# Mutations in an antibody Fv against an HTH dtxR-type domain-containing protein

The target, an HTH dtxR-type domain-containing protein from Bacillota: MPLTSSMEDYLEAVLVLQQQKGYARCVDVAELLNVKKPSVSRAVKELSKKKCLLKKDDGTLSLTEQGWQIAQQIYEKHQFFTRQLIEAGVPHDIAAQDACRLEHVISETS

The starting heavy (HC) and light (LC) variable domains, each numbered sequentially: VH: QVQLQQPGAELVKPGASVKLSCKASGYFFTDYNIHWVKQRPGHGLEWIGEINLYFDRINYNEKIQKKATLTADKSSSTAFMQLSSLTSEDSAVYYCARSRFRGGMDVWGAGTTVTVSS VL: DILLTQSPAILSVSPGERVSFSCRASQSAEFFLHWYQQRTNGSPRLLIKYISTLQSGIPSRFSGSGSGTDFTLSINSVESEDIANYYCQQAHAIPSTFGSGTKLEIK

Computed backbone of the complex, before any changes:
């Protein structure tokens, strides 16, 4: 079954945290997405049932190969919009933030 | 075309330092990690470390951490590795390579041959 | 550290034969296992990423398989241009590590 846009955002968050910190925990995902921990717990359960995400014994989250493919596709859209904003003259740090917002809007309307 | 350009050779004296360059072209530099890999004849490939240019995160192989320092200049799309306190054990070819998402290193430089001799 | 053990050190086959390269990890590398070819005097060249994904521009005679701790690179019909050293690499854990390599020779 296809994932919802919010489930895809959770997968992207795990990818980003692993790149940024070298690990991703549920508390890190909650902070990154500005959501409450129960919402993260429910998303992790659903994504595990869909075989996109695993919670390891040490409490960290990992992407399955399927989850990885979804997450990297979403992340590449994010980088594409970041580059477009930089080319339009937006400072790099602001462009990265605004590209995240644009990626969510386009995913919802497409 | 995507390229990582490295100088071909460096001759240095024991105890000195050397700073190796890796100039990227043909892609958005901060989209990829830059890795450094050492190859001595008869010893295979040894991973030195990587720099994530988007998040400015650096990881080192702890066996060689005190030897190497990784930096980058985003404005010139150039990654650097400084090797300090050189000995004959440091004579090798040093490659830079790019990757993303803990993927394969899909583009490699031609390598810089460092020769440490008195 | 994840130790990657490649065996044998040398494979010697006739042209047109199928050959397989073994890579075993001391602990799981999950799916972050990649294969490289290095010809004499050349830089490493990515062949296979994520166990089984063929890199763009690599001939279809190359394939990869395996999971977790056991990985295989295969060439289904060896050509003379395939004479090289072959390395596996894991990118799951820090430090990233390479196998010791297997040299392919053509009889």
């Amino acid at each position: 079954m296809p994932l919802t846009s919010s489930m895809e955002d959770y997968l992207e968050a795990v990818l980003v945290l692993q790149q940024q910190k070298g690990y991703a925990r549920c508390v890190d995902v909650a902070e990154l997405l500005n959501v409450k921990k129960p919402s993260v717990s429910r998303a992790v359960k659903e994504l595990s049932k869909k075989k996109c995400l695993l919670k390891k014994d040490d409490g960290t989250l990992s992407l399955t190969e399927q989850g990885w493919q979804i997450a990297q596709q979403i992340y590449e859209k994010h980088q594409f919009f970041t580059r477009q904003l930089i080319e339009a003259g937006v400072p790099h740090d602001i462009a990265a933030q605004d590209a995240c917002r644009l990626e969510h809007v386009i995913s919802e309307t497409s | 075309q995507v390229q990582l350009q490295q100088p071909g050779a460096e001759l240095v004296k024991p105890g000195a330092s050397v700073k190796l360059s890796c100039k990227a072209s043909g892609y958005f530099f901060t989209d990829y990690n830059i890795h450094w890999v050492k190859q001595r004849p008869g010893h295979g490939l040894e991973w030195i470390g990587e720099i994530n240019l988007y998040f400015d995160r650096i990881n080192y192989n702890e066996k060689i951490q005190k030897k190497a320092t990784l930096t980058a200049d985003k404005s010139s799309s150039t990654a650097f590795m400084q090797l300090s306190s050189l000995t004959s054990e440091d004579s090798a070819v040093y490659y830079c390579a790019r990757s993303r998402f803990r993927g394969g290193m899909d583009v490699w430089g031609a390598g810089t041959t460092v020769t440490v001799s008195s | 550290d994840i130790l990657l053990t490649q065996s044998p050190a040398i494979l010697s086959v006739s042209p047109g034969e199928r050959v397989s390269f073994s890579c075993r990890a001391s602990q799981s590398a999950e799916f972050f296992l990649h294969w490289y070819q290095q010809r004499t005097n050349g830089s490493p060249r990515l062949l296979i990423k994520y166990i089984s994904t063929l890199q763009s521009g690599i001939p279809s005679r190359f394939s990869g398989s395996g999971s977790g701790t056991d990985f295989t690179l295969s060439i289904n019909s060896v050509e003379s241009e395939d004479i090289a050293n072959y390395y596996c690499q894991q990118a799951h854990a820090i430090p990233s590590t390479f196998g010791s390599g297997t040299k392919l020779e053509i009889k």

Nothing was tested in the laboratory; all structures and effects on binding were predicted by a model.

## Leucine in place of LC Phe32

Carrying leucine in place of LC Phe32, the binder was predicted to attach less firmly. This CDR-L1 ring had rested against target Trp68, and without it the complex could not be placed reliably. Leucine, though hydrophobic, probably lacked the flat face that suits a tryptophan.

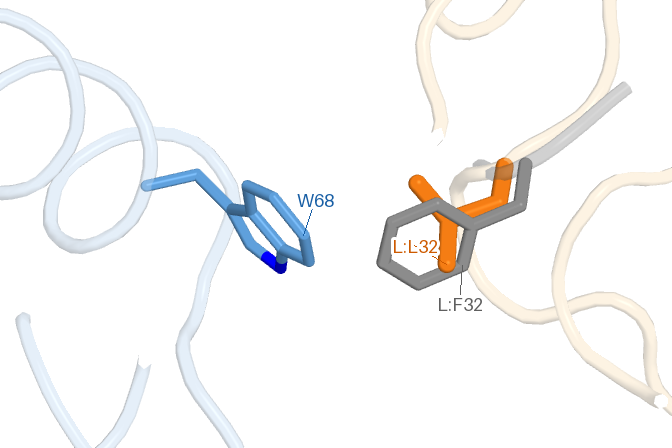
Leucine in place of LC Phe32 beside target Trp68, with the old side chain gray, the new one orange and target residues blue. Dashes in these pictures mark polar contacts in a single prediction; the text goes by what most predictions agree on, which may be fewer bonds.

## Asparagine in place of LC His92

Where asparagine stood in place of LC His92, computed affinity climbed. The CDR-L3 histidine had only grazed target Lys56, asparagine made no lasting contact, and HC Arg57 lost its hydrogen bond to the backbone of target Lys21. The contacts did not explain the gain. This variant became the parent.

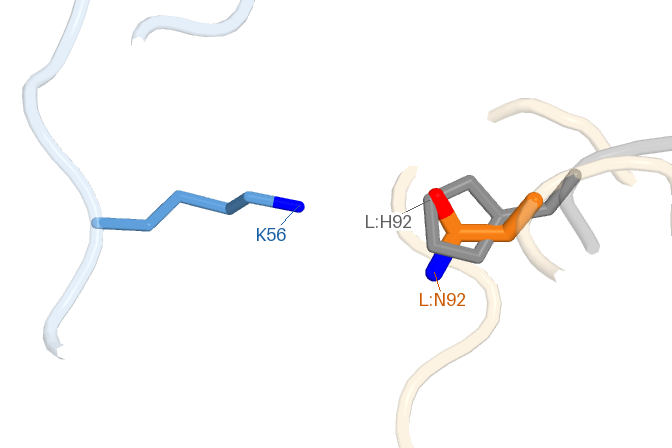
Asparagine in place of LC His92, with target Lys56.

## Asparagine in place of HC Arg100, threonine in place of LC Phe31

This pair was likely a major setback. In CDR-H3, HC Arg100 had formed a salt bridge with target Glu76, while in CDR-L1, LC Phe31 had covered target Thr64, Glu65 and Trp68. The variant had no dependable pose. Losing the charge, the ring or both could have been responsible.

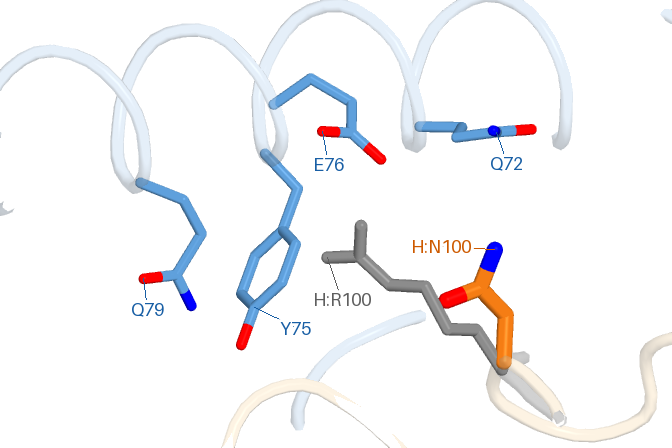
Asparagine in place of HC Arg100, overlaid on the parent's pose, with target Gln72, Tyr75, Glu76 and Gln79.

## Threonine in place of HC Phe101, methionine in place of LC Phe31

With these mutations, the binder was expected to hold far less firmly. HC Phe101 of CDR-H3 had nestled among target Leu15, Trp68, Gln72 and Tyr75. Both rings had thus lain against target Trp68, and removing them together left the binding mode uncertain.

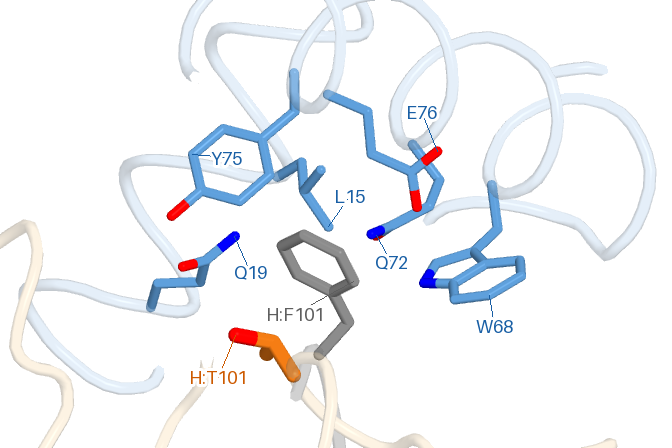
Threonine in place of HC Phe101, with target Leu15, Trp68, Gln72 and Tyr75.

## Serine in place of HC Phe101, tryptophan in place of LC Phe31

Where both mutations were made, predicted affinity slipped. Tryptophan preserved the LC Phe31 contacts, but serine merely brushed target Gln19, and LC Glu30 lost its salt bridge to target Lys56. The vacated hydrophobic patch was a plausible cause, though neither mutation was tried alone.

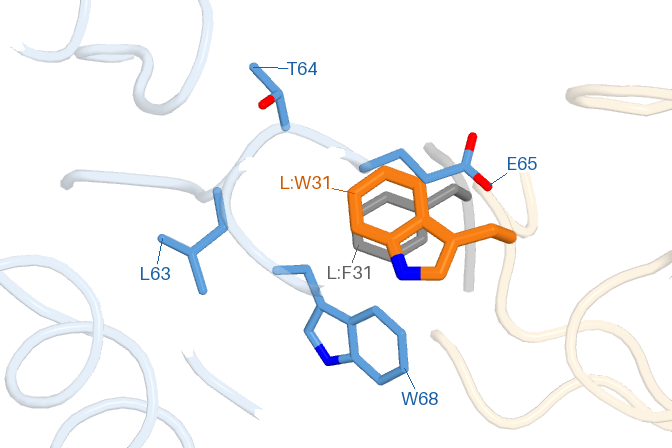
Tryptophan in place of LC Phe31, with target Thr64, Glu65 and Trp68.

## Isoleucine in place of HC Asn33, threonine in place of LC Ile51

Together these were likely a large improvement. HC Asn33 in CDR-H1 had skimmed target Gln19, LC Ile51 in CDR-L2 had made no stable contact, and neither replacement engaged the target. Elsewhere, HC Asp31 reached target Gln79, HC Phe55 met target Tyr75, and HC Phe101 traded target Gln72 and Tyr75 for Gln18. The benefit may have come indirectly, from how the loops sat. Both mutations passed into the new parent.

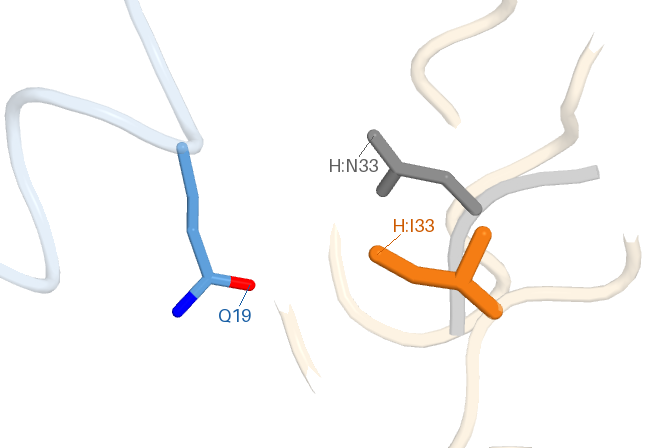
Isoleucine in place of HC Asn33, with target Gln19.

## Glycine in place of HC Asp31, valine in place of LC Ser52

Carrying this pair, the binder was modelled as attaching less firmly. The CDR-H1 aspartate had packed against target Gln79 and paired with target Arg83. Glycine offered only a backbone hydrogen bond to that glutamine, and the pose moved. In CDR-L2, valine stayed as marginal to target Glu65 as serine had been, making the lost salt bridge the likelier cause.

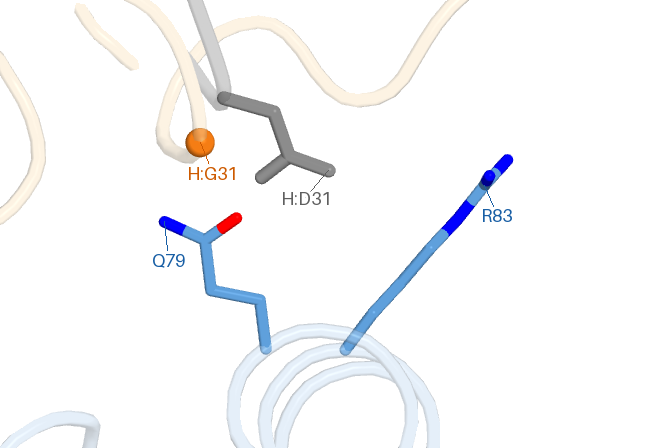
Glycine in place of HC Asp31, with target Gln79 and Arg83.

## Tryptophan in place of HC Asp31, histidine in place of LC Phe31

With these substitutions, computed affinity fell steeply, and no trustworthy pose emerged. Tryptophan put uncharged bulk where an acid had faced target Arg83, while histidine offered target Trp68 a smaller, more polar ring. Their effects could not be separated.

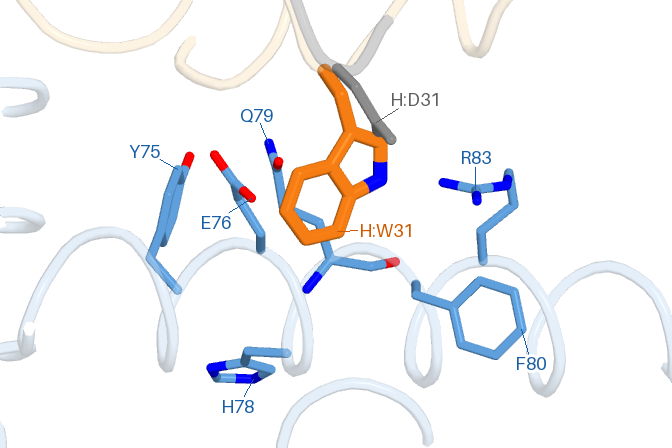
Tryptophan in place of HC Asp31, overlaid on the parent's pose, with target Tyr75, Gln79 and Arg83.

## Valine in place of LC Glu30, tryptophan in place of LC Tyr50

The combination was likely a setback. Valine gave up the CDR-L1 salt bridge to target Lys56, and LC Phe31 drew away from target Thr64. In CDR-L2, tryptophan scarcely reached target Trp68, against which tyrosine had packed, suggesting that the larger ring fitted poorly.

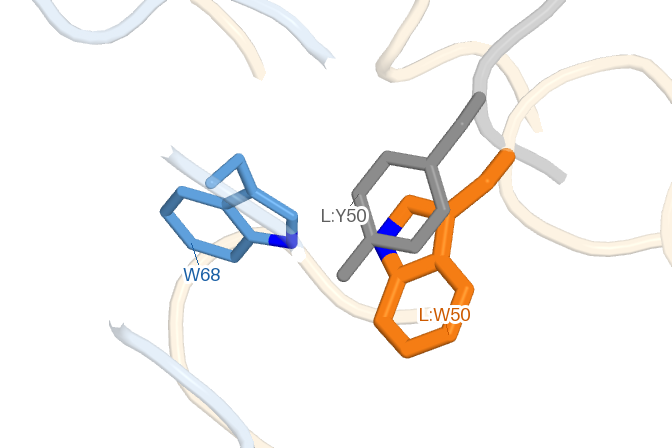
Tryptophan in place of LC Tyr50, with target Trp68.

## Alanine in place of LC Glu30, serine in place of LC Ala93

Bearing these mutations, the binder was predicted to attach about as firmly as the parent, which was retained. The salt bridge to target Lys56 disappeared again, and neither residue at LC position 93 in CDR-L3 held a contact. The bridge therefore seemed dispensable, casting more suspicion on the tryptophan in the preceding variant.

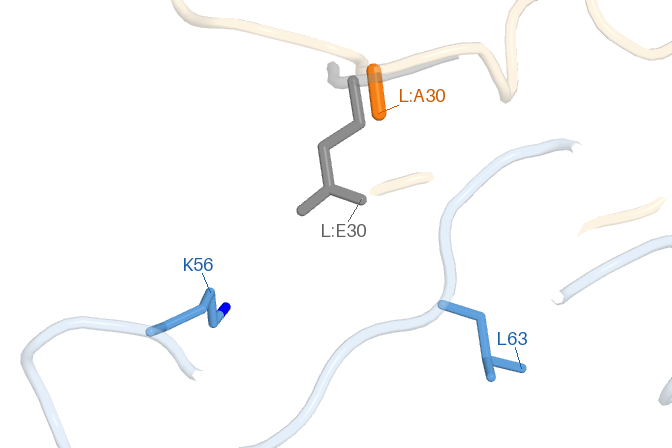
Alanine in place of LC Glu30, with target Lys56 and Leu63.

## Aspartate in place of HC Asn52, serine in place of HC Tyr54

Where these CDR-H2 mutations were made, modelled affinity rose. Aspartate kept asparagine's hydrogen bond to target Gln19. Tyrosine had leaned on target Gln79, whereas serine lightly touched target Gln19, Tyr75 and Gln79; HC Phe55 also left target Tyr75. A charged acceptor may have strengthened the hydrogen bond, or the smaller side chain eased crowding. This variant became the parent.

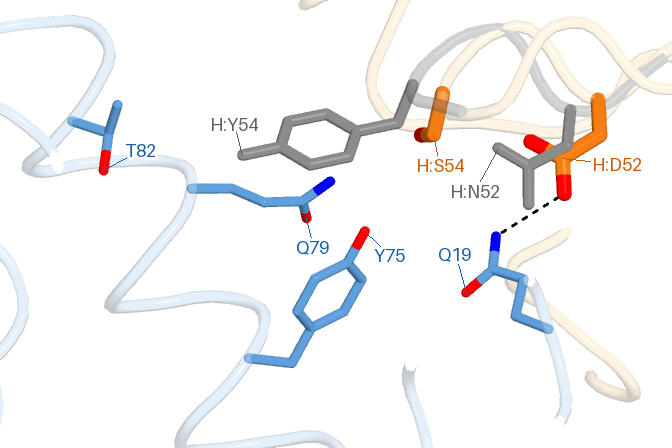
Aspartate in place of HC Asn52 and serine in place of HC Tyr54, with target Gln19, Tyr75 and Gln79.

## Asparagine in place of HC Ser54, methionine in place of LC Phe31

This pairing was likely a severe setback. Asparagine gained a hydrogen bond to target Tyr75, while methionine kept target Glu65 and Trp68 but lost Thr64. A flexible chain may have replaced the ring poorly, although these modest contact changes did not account for so large a drop.

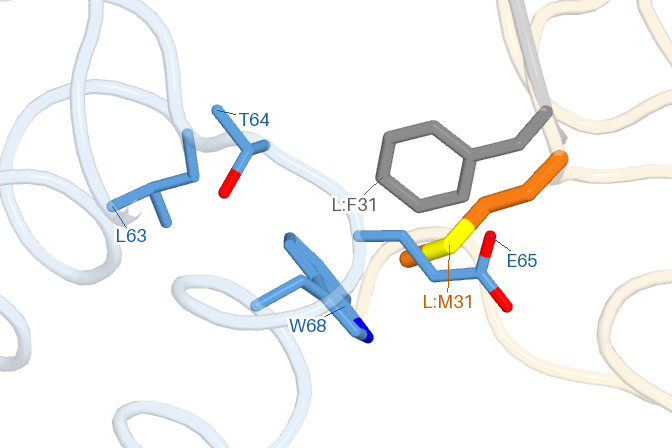
Methionine in place of LC Phe31, with target Thr64, Glu65 and Trp68.

## Valine in place of HC Phe55, leucine in place of HC Arg100

So mutated, the binder was expected to attach less firmly. In CDR-H2, the shorter valine kept target Gln19 and Gln20 but no longer reached Val16. Leucine still lay against target Glu76, without arginine's salt bridge to it or hydrogen bond to target Gln79. A new hydrogen bond from HC Ser54 to target Gln19 apparently did not compensate.

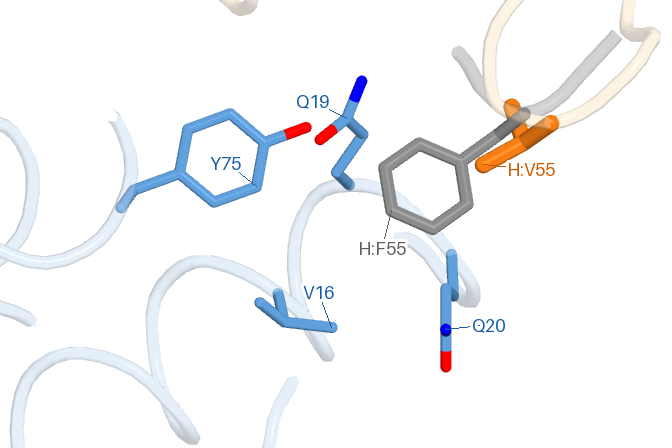
Valine in place of HC Phe55, with target Val16, Gln19 and Gln20.

## Asparagine in place of HC Asp31, glycine in place of HC Arg102

Where these were introduced, predicted affinity declined. Asparagine retained packing on target Gln79 but could not form the salt bridge to target Arg83. Glycine in CDR-H3 lost arginine's hydrogen bond to target Gln18 and most of its contact with target Trp68. These losses presumably outweighed new hydrogen bonds from HC Ser54 to target Gln79 and from the HC Phe101 backbone to target Gln72.

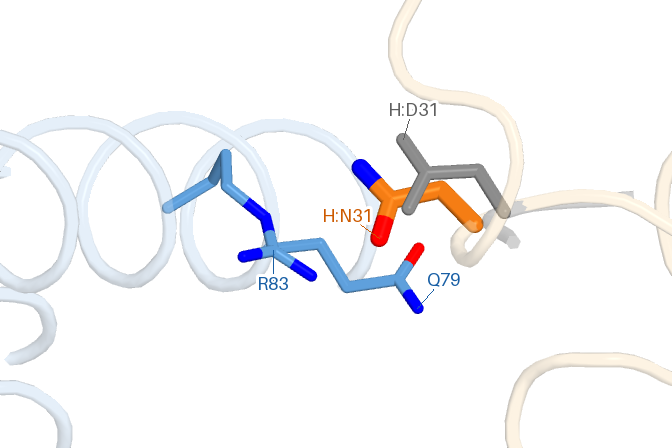
Asparagine in place of HC Asp31, with target Gln79 and Arg83.

## Glutamate in place of HC Phe101, tyrosine in place of LC Phe31

These mutations were likely a heavy setback, and the pose became unreliable. HC Phe101 had sat among target Leu15, Gln18, Gln19 and Trp68, where burying a charge would probably be costly. Tyrosine added only a hydroxyl to the LC ring, but its own effect remained unknown.

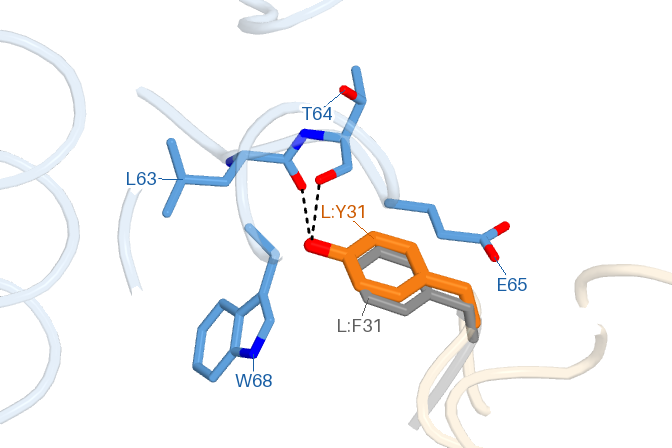
Tyrosine in place of LC Phe31, with target Thr64, Glu65 and Trp68.

## The resulting design

The best design carried HC Ile33, Asp52 and Ser54 with LC Thr51 and Asn92. It was predicted to bind far better than the starting Fv, through a confidently modelled interface.

Its sequences: VH: QVQLQQPGAELVKPGASVKLSCKASGYFFTDYIIHWVKQRPGHGLEWIGEIDLSFDRINYNEKIQKKATLTADKSSSTAFMQLSSLTSEDSAVYYCARSRFRGGMDVWGAGTTVTVSS VL: DILLTQSPAILSVSPGERVSFSCRASQSAEFFLHWYQQRTNGSPRLLIKYTSTLQSGIPSRFSGSGSGTDFTLSINSVESEDIANYYCQQANAIPSTFGSGTKLEIK

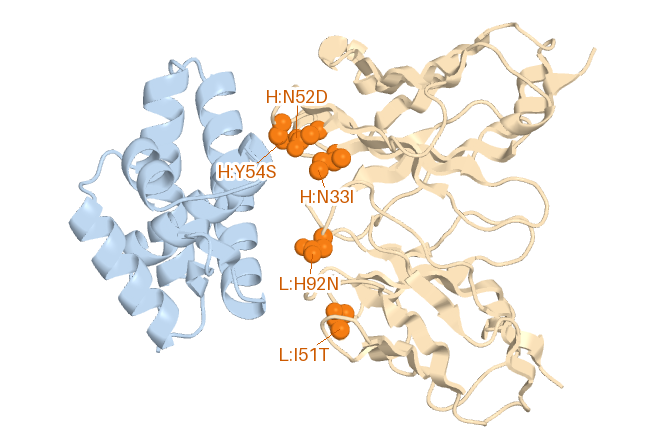
The final complex, with the target pale blue, the binder pale orange and side chains differing from the start as orange spheres.

## What the predictions favored

The predictions favored surrounding target Trp68 with aromatic rings at LC Phe31, Phe32 and Tyr50 and HC Phe101, joined by HC Arg102. They also favored complementary charges, with HC Asp31 facing target Arg83 and HC Arg100 facing target Glu76. Around target Gln19, the preferred CDR-H2 combined an acceptor at HC Asp52, a small HC Ser54 and a ring at HC Phe55 that reached target Val16.

Variants that neutralized either charge pair, made HC position 101 polar or replaced LC Phe31 all fared worse, although only LC Phe32 among these interface residues was changed alone. The salt bridge to target Lys56 appeared optional. The gains came from keeping the aromatic and charged core intact while adjusting the residues around it.